Designing a minibinder for a DUF3168 domain-containing protein from Accumulibacter sp.

Target sequence: MIAAIIARLLAEVPAFKLVAGAAGFQRATENNPPATPAAYVFTVDEAGDTDTDLDDGEGQLVRVTLAIVLVVRNVADATGEAAETDMDALRGQVRAALLGWSIDPEHELLARRQSTLAAFRDGHMWWQETWTTAYYDEGA

Starting binder: LSEADRLPFLRIETEDPDGRTDLAQVKVDPDATDEEIARLAMSFAPAVASYELYRSEVDGRPRITMIMIVSDDGAIYRAILEGIAR

The predicted pose of the binder on its target:
Amino acid sequence: MIAAIIARLLAEVPAFKLVAGAAGFQRATENNPPATPAAYVFTVDEAGDTDTDLDDGEGQLVRVTLAIVLVVRNVADATGEAAETDMDALRGQVRAALLGWSIDPEHELLARRQSTLAAFRDGHMWWQETWTTAYYDEGA
Amino acid sequence: LSEADRLPFLRIETEDPDGRTDLAQVKVDPDATDEEIARLAMSFAPAVASYELYRSEVDGRPRITMIMIVSDDGAIYRAILEGIAR
Repeated sequence: MIAAIIARLLAEVPAFKLVAGAAGFQRATENNPPATPAAYVFTVDEAGDTDTDLDDGEGQLVRVTLAIVLVVRNVADATGEAAETDMDALRGQVRAALLGWSIDPEHELLARRQSTLAAFRDGHMWWQETWTTAYYDEGA
Repeated sequence: LSEADRLPFLRIETEDPDGRTDLAQVKVDPDATDEEIARLAMSFAPAVASYELYRSEVDGRPRITMIMIVSDDGAIYRAILEGIAR
């Protein structure tokens, strides 16, 4: 799942220099990304449907919540206006690449749930998005 | 449909000592030297304990294709150069 999203974002969003997963995100929060514009993609939650009591031997719907964290750098931009413009363009390109896209036949189409400014620091603007999909876990 | 429209990139697969895996993909300058590509790949490891470069012939010249990196914490990074000389 995550590997497919990473590959799609690098291929479909020309502005990204780097797309990575959870370990890359952790290091980037400590030492800034090694390249920008960057995206970090990772799972933040998996939840079974509340109707799973009815899934005796028939499987379970699993709802997946993903984080997609976007980072741009503009050290010459004291007001942040250029970084905001770059970020707005990135968010539009990510939406074009992912909204309504299926990772594979077993997953529901990706949908964006939330998008918010996460941080400004050290010449970097961080934006966090929450995306959702689901799959049916049949058990056997 | 032209390969000339595709930029080269490193596909960096990480496996930590606990067996957890991760992926990064980073675009590479088409004119980057082997040294620049290796340096870029190594920048993804927090502290490099060792590394090994793999090369093959591309257009009659030796060219880096993969870098294996072991960090001080025992994580392994396999950085594979993709999208070059297709």

All structures here are computed, and every gain, loss or tie in binding is an estimate rather than a measurement.

1. Gln25Leu + Lys27Tyr + Tyr77Asp. On the binder's second strand, Gln25 packs against target Ile6 and Leu10 and pairs, backbone to backbone, with target Val19. Lys27 pairs with target Lys17, lies against it, Leu10 and Phe16, and hydrogen-bonds to the Pro14 and Phe16 backbone. Tyr77, on the fifth strand, grazes target Arg27. Following these mutations, the target is predicted to be bound far worse than by the starting design. No reliable pose emerges. Losing the lysine's hydrogen bonds may matter, but no mutation is isolated.

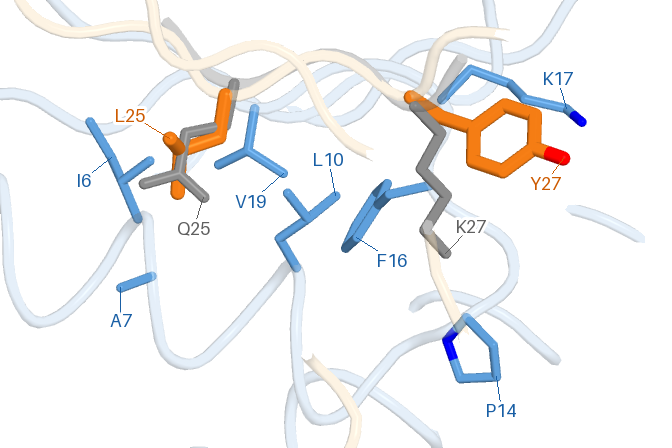
Gln25Leu and Lys27Tyr near target Ile6, Leu10, Phe16 and Lys17, with old side chains gray, new ones orange and target residues blue. Here and below, any dashes link polar atoms that lie close in one sampled model; the discussion ignores those that don't recur across predictions.

2. Leu23Glu + Gln25Ile + Phe44Leu. Binder Leu23 rests on target Ala3 and Ile6 and pairs with Gly21, and Gln25 covers target Ile6 and Leu10. Phe44, in the binder's second helix, touches target Leu18 and Pro34. With these mutations, the binder's modelled hold loosens. The strand pairing survives and Ile25 keeps the glutamine's contacts, but Glu23 leaves Ala3 and Ile6, and Leu44 misses Leu18. Binder Phe9 also loses target Leu10. Reduced nonpolar packing probably outweighs small gains elsewhere.

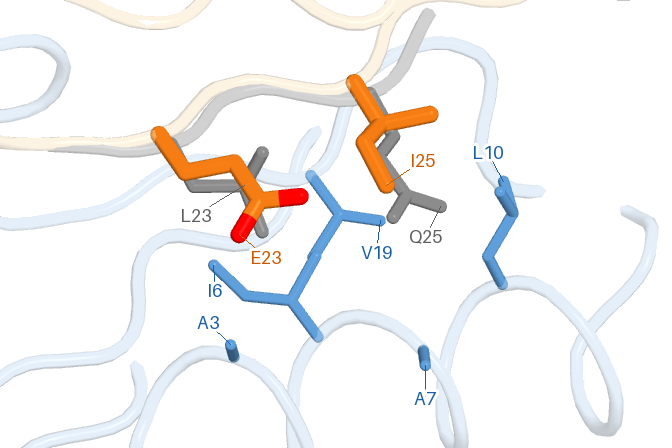
Gln25Ile and Leu23Glu beside target Ala3, Ile6, Leu10 and Val19.

3. Phe9Trp + Asp22Tyr. Phe9, on the binder's first strand, touches target Leu10. Asp22, on the second, sits against target Gly21 and Ala23 and hydrogen-bonds to the backbone of Ala23 and Gly24, where a helix begins. The call for this pair is that predicted binding is sharply down. The complex cannot be placed with confidence. Both side chains grow, so crowding at either is plausible.

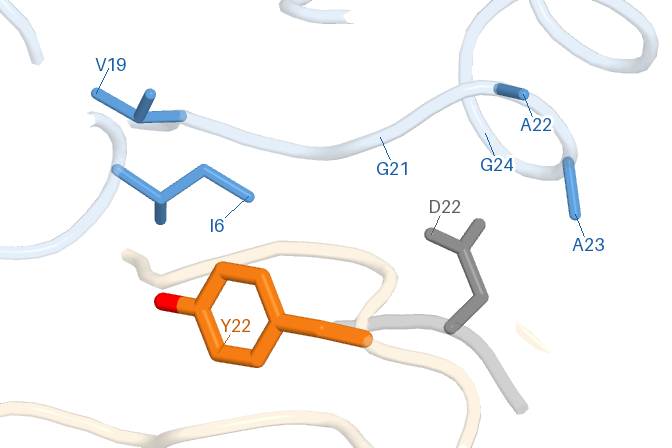
Asp22Tyr, laid onto the earlier design's pose, beside target Gly21, Ala22, Ala23 and Gly24.

4. Asp22Tyr. This variant changes only the aspartate that bonds to the start of that target helix. It is predicted to be a much worse binder, again without a dependable pose. The tyrosine therefore suffices for the loss, probably because its ring is too bulky so close to the target backbone.

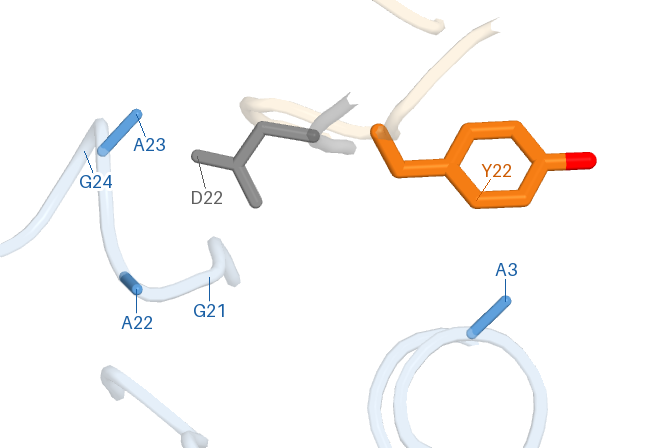
Asp22Tyr near target Ala3 and Gly21 through Gly24.

5. Asp22Leu. The same aspartate, next to target Gly21, Ala23 and Gly24, becomes a branched hydrocarbon. Following this mutation, the target is expected to be bound far worse than by the running best, and no credible pose appears. Leucine may cover backbone amides that need water or another polar partner.

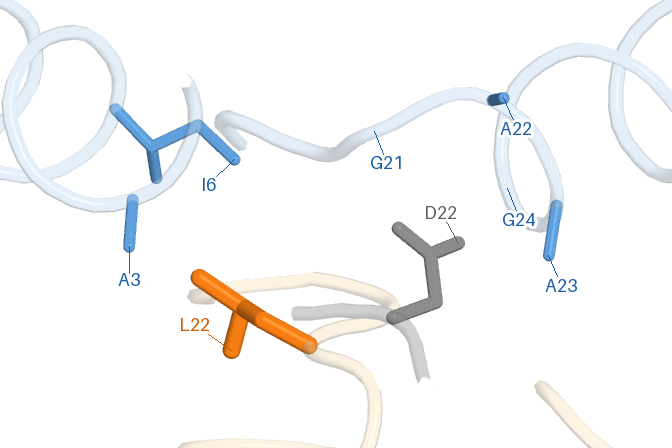
Asp22Leu near target Ala3, Ile6 and Gly21 through Gly24.

6. Leu23Ile + Val26Thr + Lys27Met. All lie on the binder's pairing strand: Leu23 meets target Ala3 and Ile6, Val26 meets Leu18, and Lys27 bonds to the target loop at Pro14 and Phe16. With these mutations, the predicted hold loosens greatly, leaving no trustworthy pose. Threonine brings a hydroxyl to a nonpolar contact and methionine lacks lysine's amino group; either could contribute.

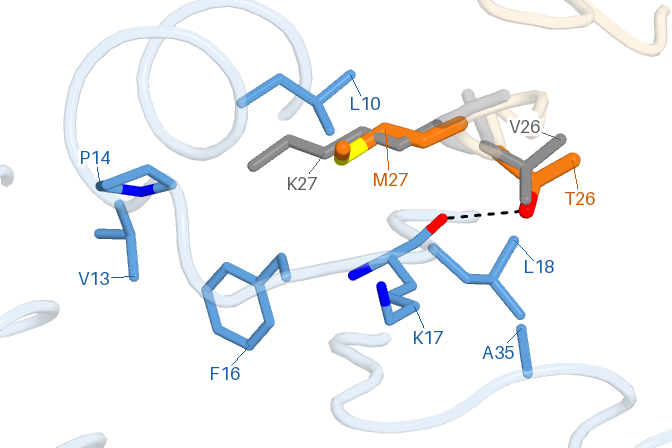
Lys27Met and Val26Thr near target Leu10, Pro14, Phe16, Lys17 and Leu18.

7. Asp22Tyr + Lys27Arg + Ser43Phe. Binder Asp22 and Lys27 bond to target backbone at opposite ends of the pairing strand, while Ser43, in the second helix, brushes target Pro34. Here the computed call is that binding is far down, with the pose unresolved. Asp22Tyr does this alone, so little can be learned about its companions.

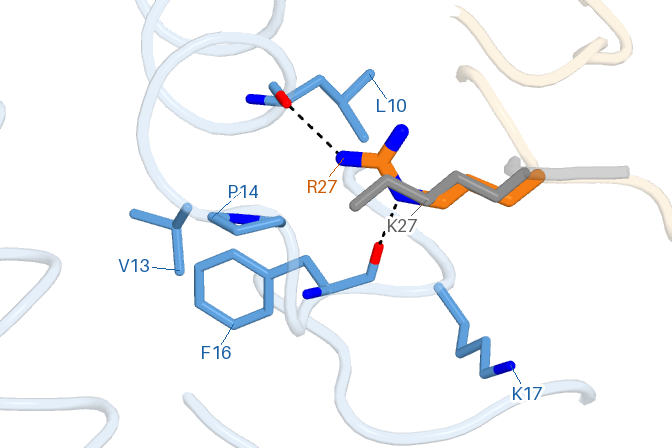
Lys27Arg beside target Leu10, Val13, Pro14, Phe16 and Lys17.

8. Phe44Tyr. The ring of binder Phe44 packs against target Leu18 and Pro34, and its backbone bonds to target Arg27. The prediction is a worse binder, with no assured pose. Only a hydroxyl is added, which suggests that these nonpolar surroundings offer it too little room or no partner.

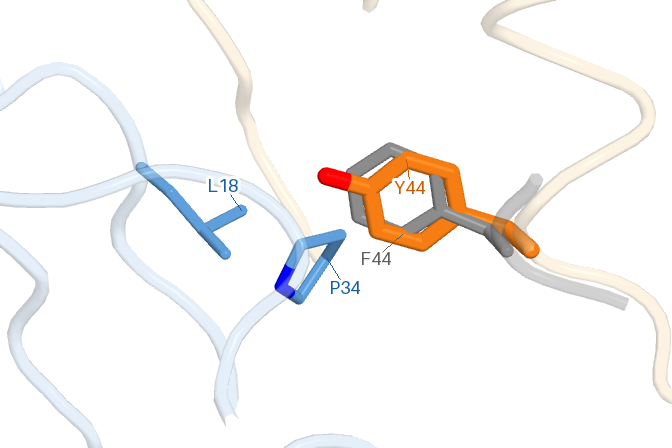
Phe44Tyr with target Leu18 and Pro34.

9. Asp22Gly. This removes the binder side chain that bonds to the backbone of target Ala23 and Gly24. Following this mutation, the target is predicted to be bound better than by the running best, and the variant takes its place. Gly22 only skims target Ala23, while binder Lys27 gains a hydrogen bond to the target Leu10 backbone. The aspartate's bonds appear dispensable, so tyrosine and leucine more likely suffer from their nonpolar bulk. Glycine may let the strand settle more comfortably.

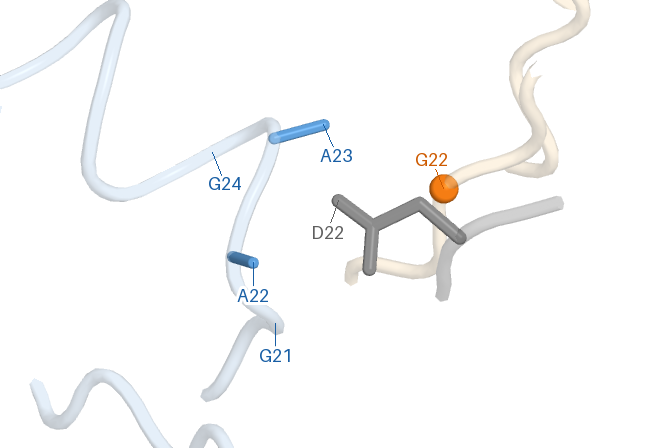
Asp22Gly beside target Gly21, Ala22, Ala23 and Gly24.

10. Phe9Tyr + Asp16Gln. On the binder's first strand, Phe9 touches target Leu10 and Asp16 has no lasting target contact. With this pair, the modelled hold loosens. Tyr9 still meets Leu10 and Gln16 stays clear, but binder Lys27 loses hydrogen bonds to the backbone of target Leu10 and Val13. The effect may be indirect and cannot be assigned to either mutation.

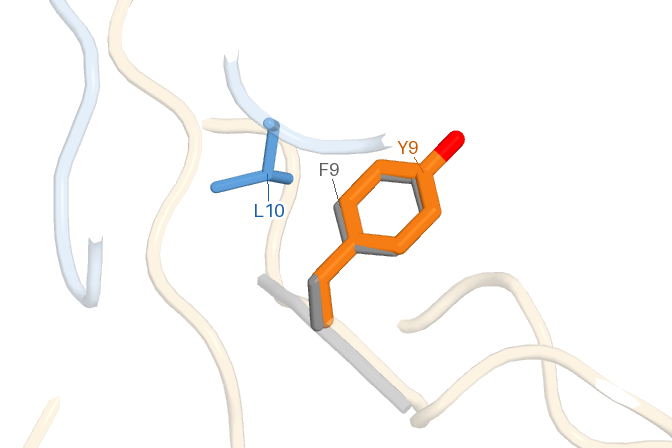
Phe9Tyr with target Leu10.

11. Gly22Asp + Gln25Val + Ser43His. Binder Gly22 and Ser43 lightly touch target Ala23 and Pro34, respectively, and Gln25 lies on target Ile6 and Leu10. The call is that predicted binding is up, making this the running best. Asp22 bonds to the backbone of target Ala22 and Ala23. Val25 keeps Leu10 and the Val19 pairing but leaves Ile6. His43 packs on target Pro34 and bonds through its backbone to target Arg27, while binder Phe9 and Lys27 lose Leu10. Since restoring aspartate undoes a gain, the benefit likely involves valine's preference for strands, histidine's larger contact, or both.

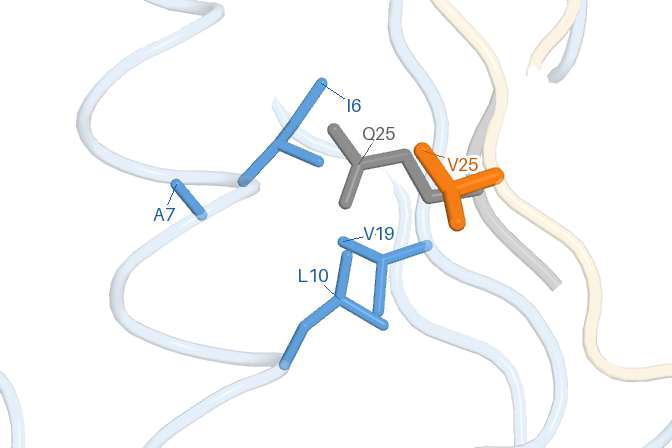
Gln25Val near target Ile6, Ala7, Leu10 and Val19.

12. Asp73Gly. Asp73 sits in a binder loop with no persistent target contact. The variant is predicted to be a better binder and is carried forward. Gly73 makes no steady contact either. Binder Phe9 regains target Leu10, but Lys27 loses its bonds to target Pro14 and Phe16, and His43 its bond to target Arg27. These contacts do not explain the gain; glycine may ease the loop's turn.

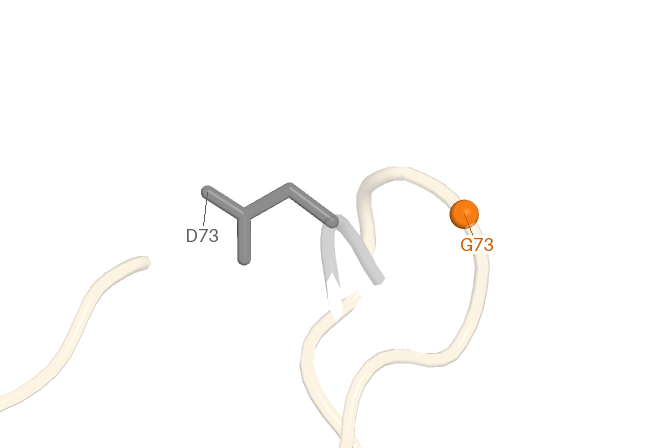
Asp73Gly, with the old binder laid onto the new pose and no target residue close enough to draw.

13. Ala24Ser + His43Phe. Binder Ala24, midway along the pairing strand, rests on target Ala20, and His43 on target Pro34. Following these mutations, the target is expected to be bound far worse than by the running best. Yet Ser24 keeps Ala20, and Phe43 reaches target Arg27 and Asn31 as well as Pro34. The contacts leave the loss unexplained, though a hydroxyl against Ala20 could be costly to bury.

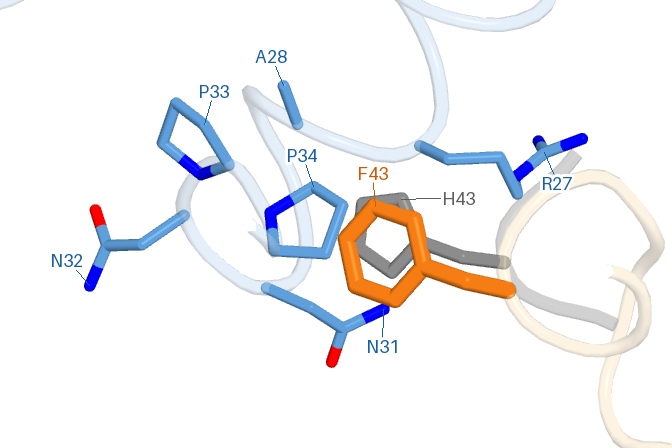
His43Phe near target Arg27, Asn31 and Pro34.

14. Asp22Ser + Ala45Tyr + Arg86Phe. Binder Asp22 touches target Gly21 and bonds to Ala22 and Ala23. Ala45, just past the second helix, and the terminal Arg86 graze target Arg27 and Ala11, respectively. With these mutations, the computed hold loosens greatly. Ser22 keeps the hydrogen bonds but loses Gly21, Tyr45 still hardly meets Arg27, and Phe86 packs on target Ala7 and Leu10. No clear cause appears, and the added aromatic contact does not rescue the variant.

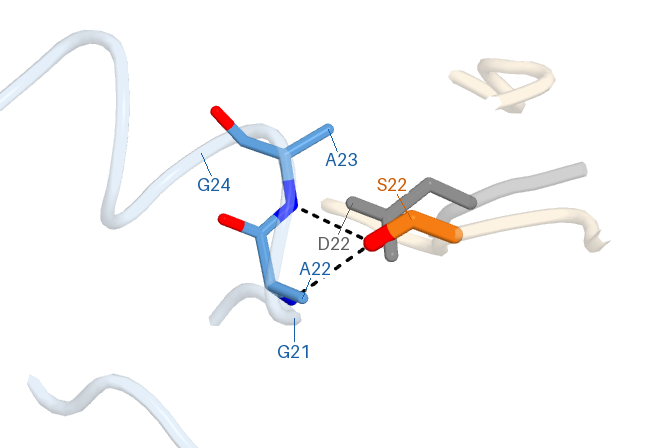
Asp22Ser beside target Gly21, Ala22, Ala23 and Gly24.

15. Phe9Gln + Leu23Thr + Ala24Gly. These binder residues provide nonpolar contact: Phe9 with target Leu10, Leu23 with Ala3 and Ile6, and Ala24 with Ala20. The call is that modelled binding is steeply down. Gln9 disengages, Thr23 and Gly24 barely reach the target, and the backbone pairing with target Gly21 disappears. Binder Phe44 also leaves target Leu18. Hydrogen bonds gained by binder Lys27 and His43 apparently cannot replace this packing.

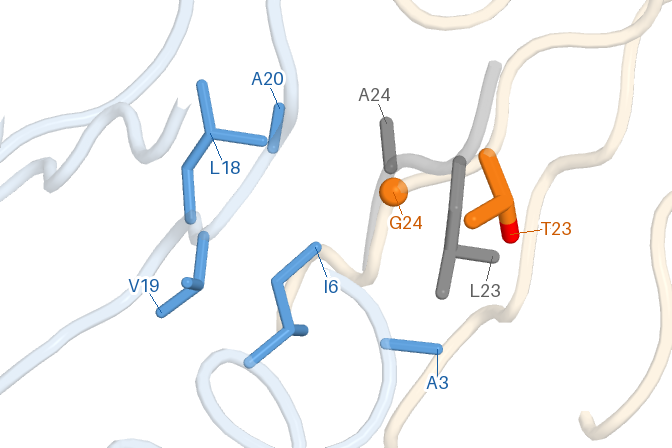
Leu23Thr and Ala24Gly near target Ala3, Ile6, Val19 and Ala20.

16. Val26Ile + Ile37Leu. Binder Val26 touches target Leu18, while Ile37, in the second helix, has no regular target contact. The pair gives a better predicted binder and becomes the running best. Ile26 reaches target Pro34 and Ala35 as well as Leu18, although binder Leu40 loses Pro34. Leu37 stays off the target. Isoleucine may fill the space better, or leucine may stabilize the helix.

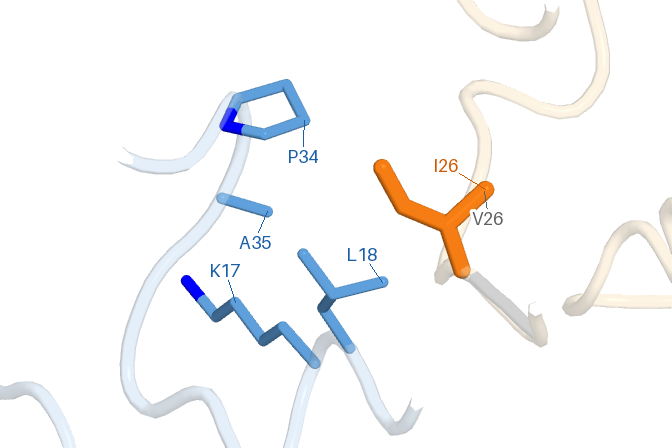
Val26Ile among target Lys17, Leu18, Pro34 and Ala35.

17. Ile26Val + His43Ser + Gly83Arg. Binder Ile26 spans target Leu18, Pro34 and Ala35, His43 touches Pro34, and Gly83, on the fifth strand, has no stable target contact. Following these mutations, the target is predicted to be bound about as well as by the running best, which stays in place. Val26 retreats to Leu18, Ser43 touches Pro34, and Arg83 stays clear. Binder Leu40 and Phe44 pick up Pro34, perhaps compensating. Neither Ile26 nor His43 looks essential.

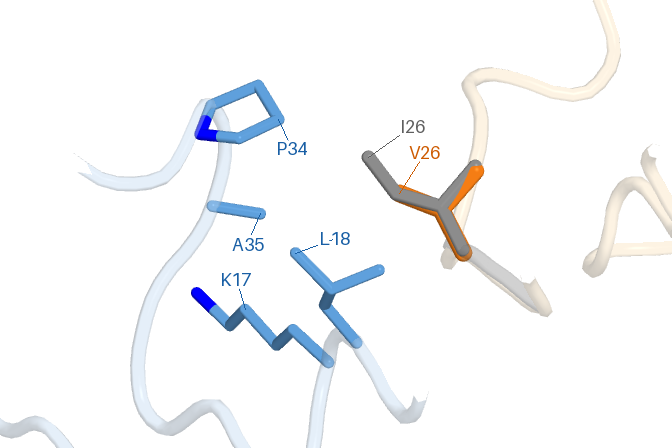
Ile26Val among target Lys17, Leu18, Pro34 and Ala35.

18. Ala24Pro. Binder Ala24 packs against target Ala20, between residues that pair with the target backbone. With this mutation, the predicted hold loosens drastically, and no convincing pose remains. Proline lacks an amide hydrogen and restricts the backbone, so it probably distorts the pairing strand.

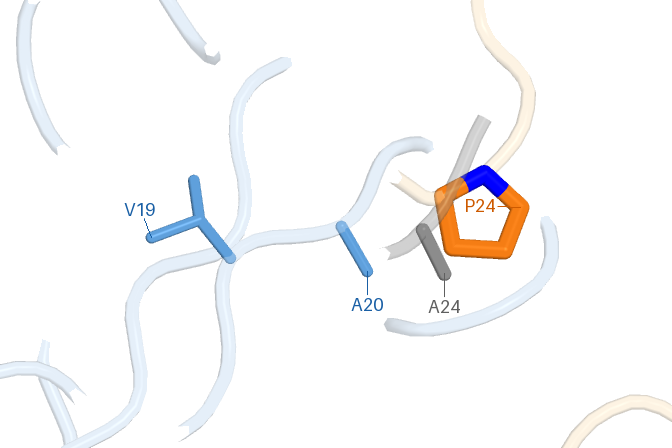
Ala24Pro beside target Val19 and Ala20.

The best design is variant 16, which carries Gln25Val + Val26Ile + Ile37Leu + Ser43His + Asp73Gly. It is predicted to bind far better than the start, with a confidently modelled interface.

Final binder: LSEADRLPFLRIETEDPDGRTDLAVIKVDPDATDEELARLAMHFAPAVASYELYRSEVDGRPRITMIMIVSDGGAIYRAILEGIAR

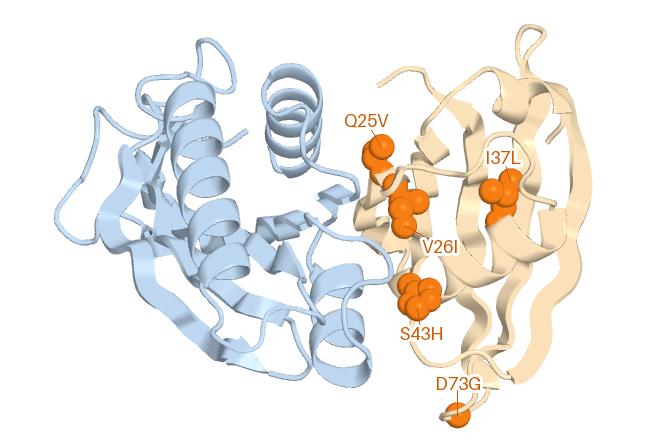
The whole final complex, with the target pale blue, the binder pale orange and side chains that differ from the start as orange spheres.

The predictions favor a regular binder strand whose residues 23, 25 and 27 pair with the backbone of target Gly21, Val19 and Lys17. Along it they favor nonpolar side chains: Leu23 on target Ala3 and Ile6, a small Ala24 on Ala20, Val25 on Leu10, and isoleucine or valine at 26 on Leu18. Binder Phe9 adds cover for target Leu10, Phe44 lies on target Leu18, Ala20 and Gly24, and histidine or serine at 43 meets target Pro34. At the edges, the backbone of binder Ala45 bonds to target Arg27, and binder Arg86 meets target Leu10 and Pro14.

They favor glycine or aspartate at binder position 22, lysine at 27, whose replacements are tested only in combination, and glycine in the loop at 73. The clearest things to avoid are tyrosine or leucine at 22, proline at 24 and tyrosine at 44. Combined mutations also argue, less firmly, against polar residues at 9, 23, 24 and 26, and against adding aromatic rings at the rim merely to make more contact.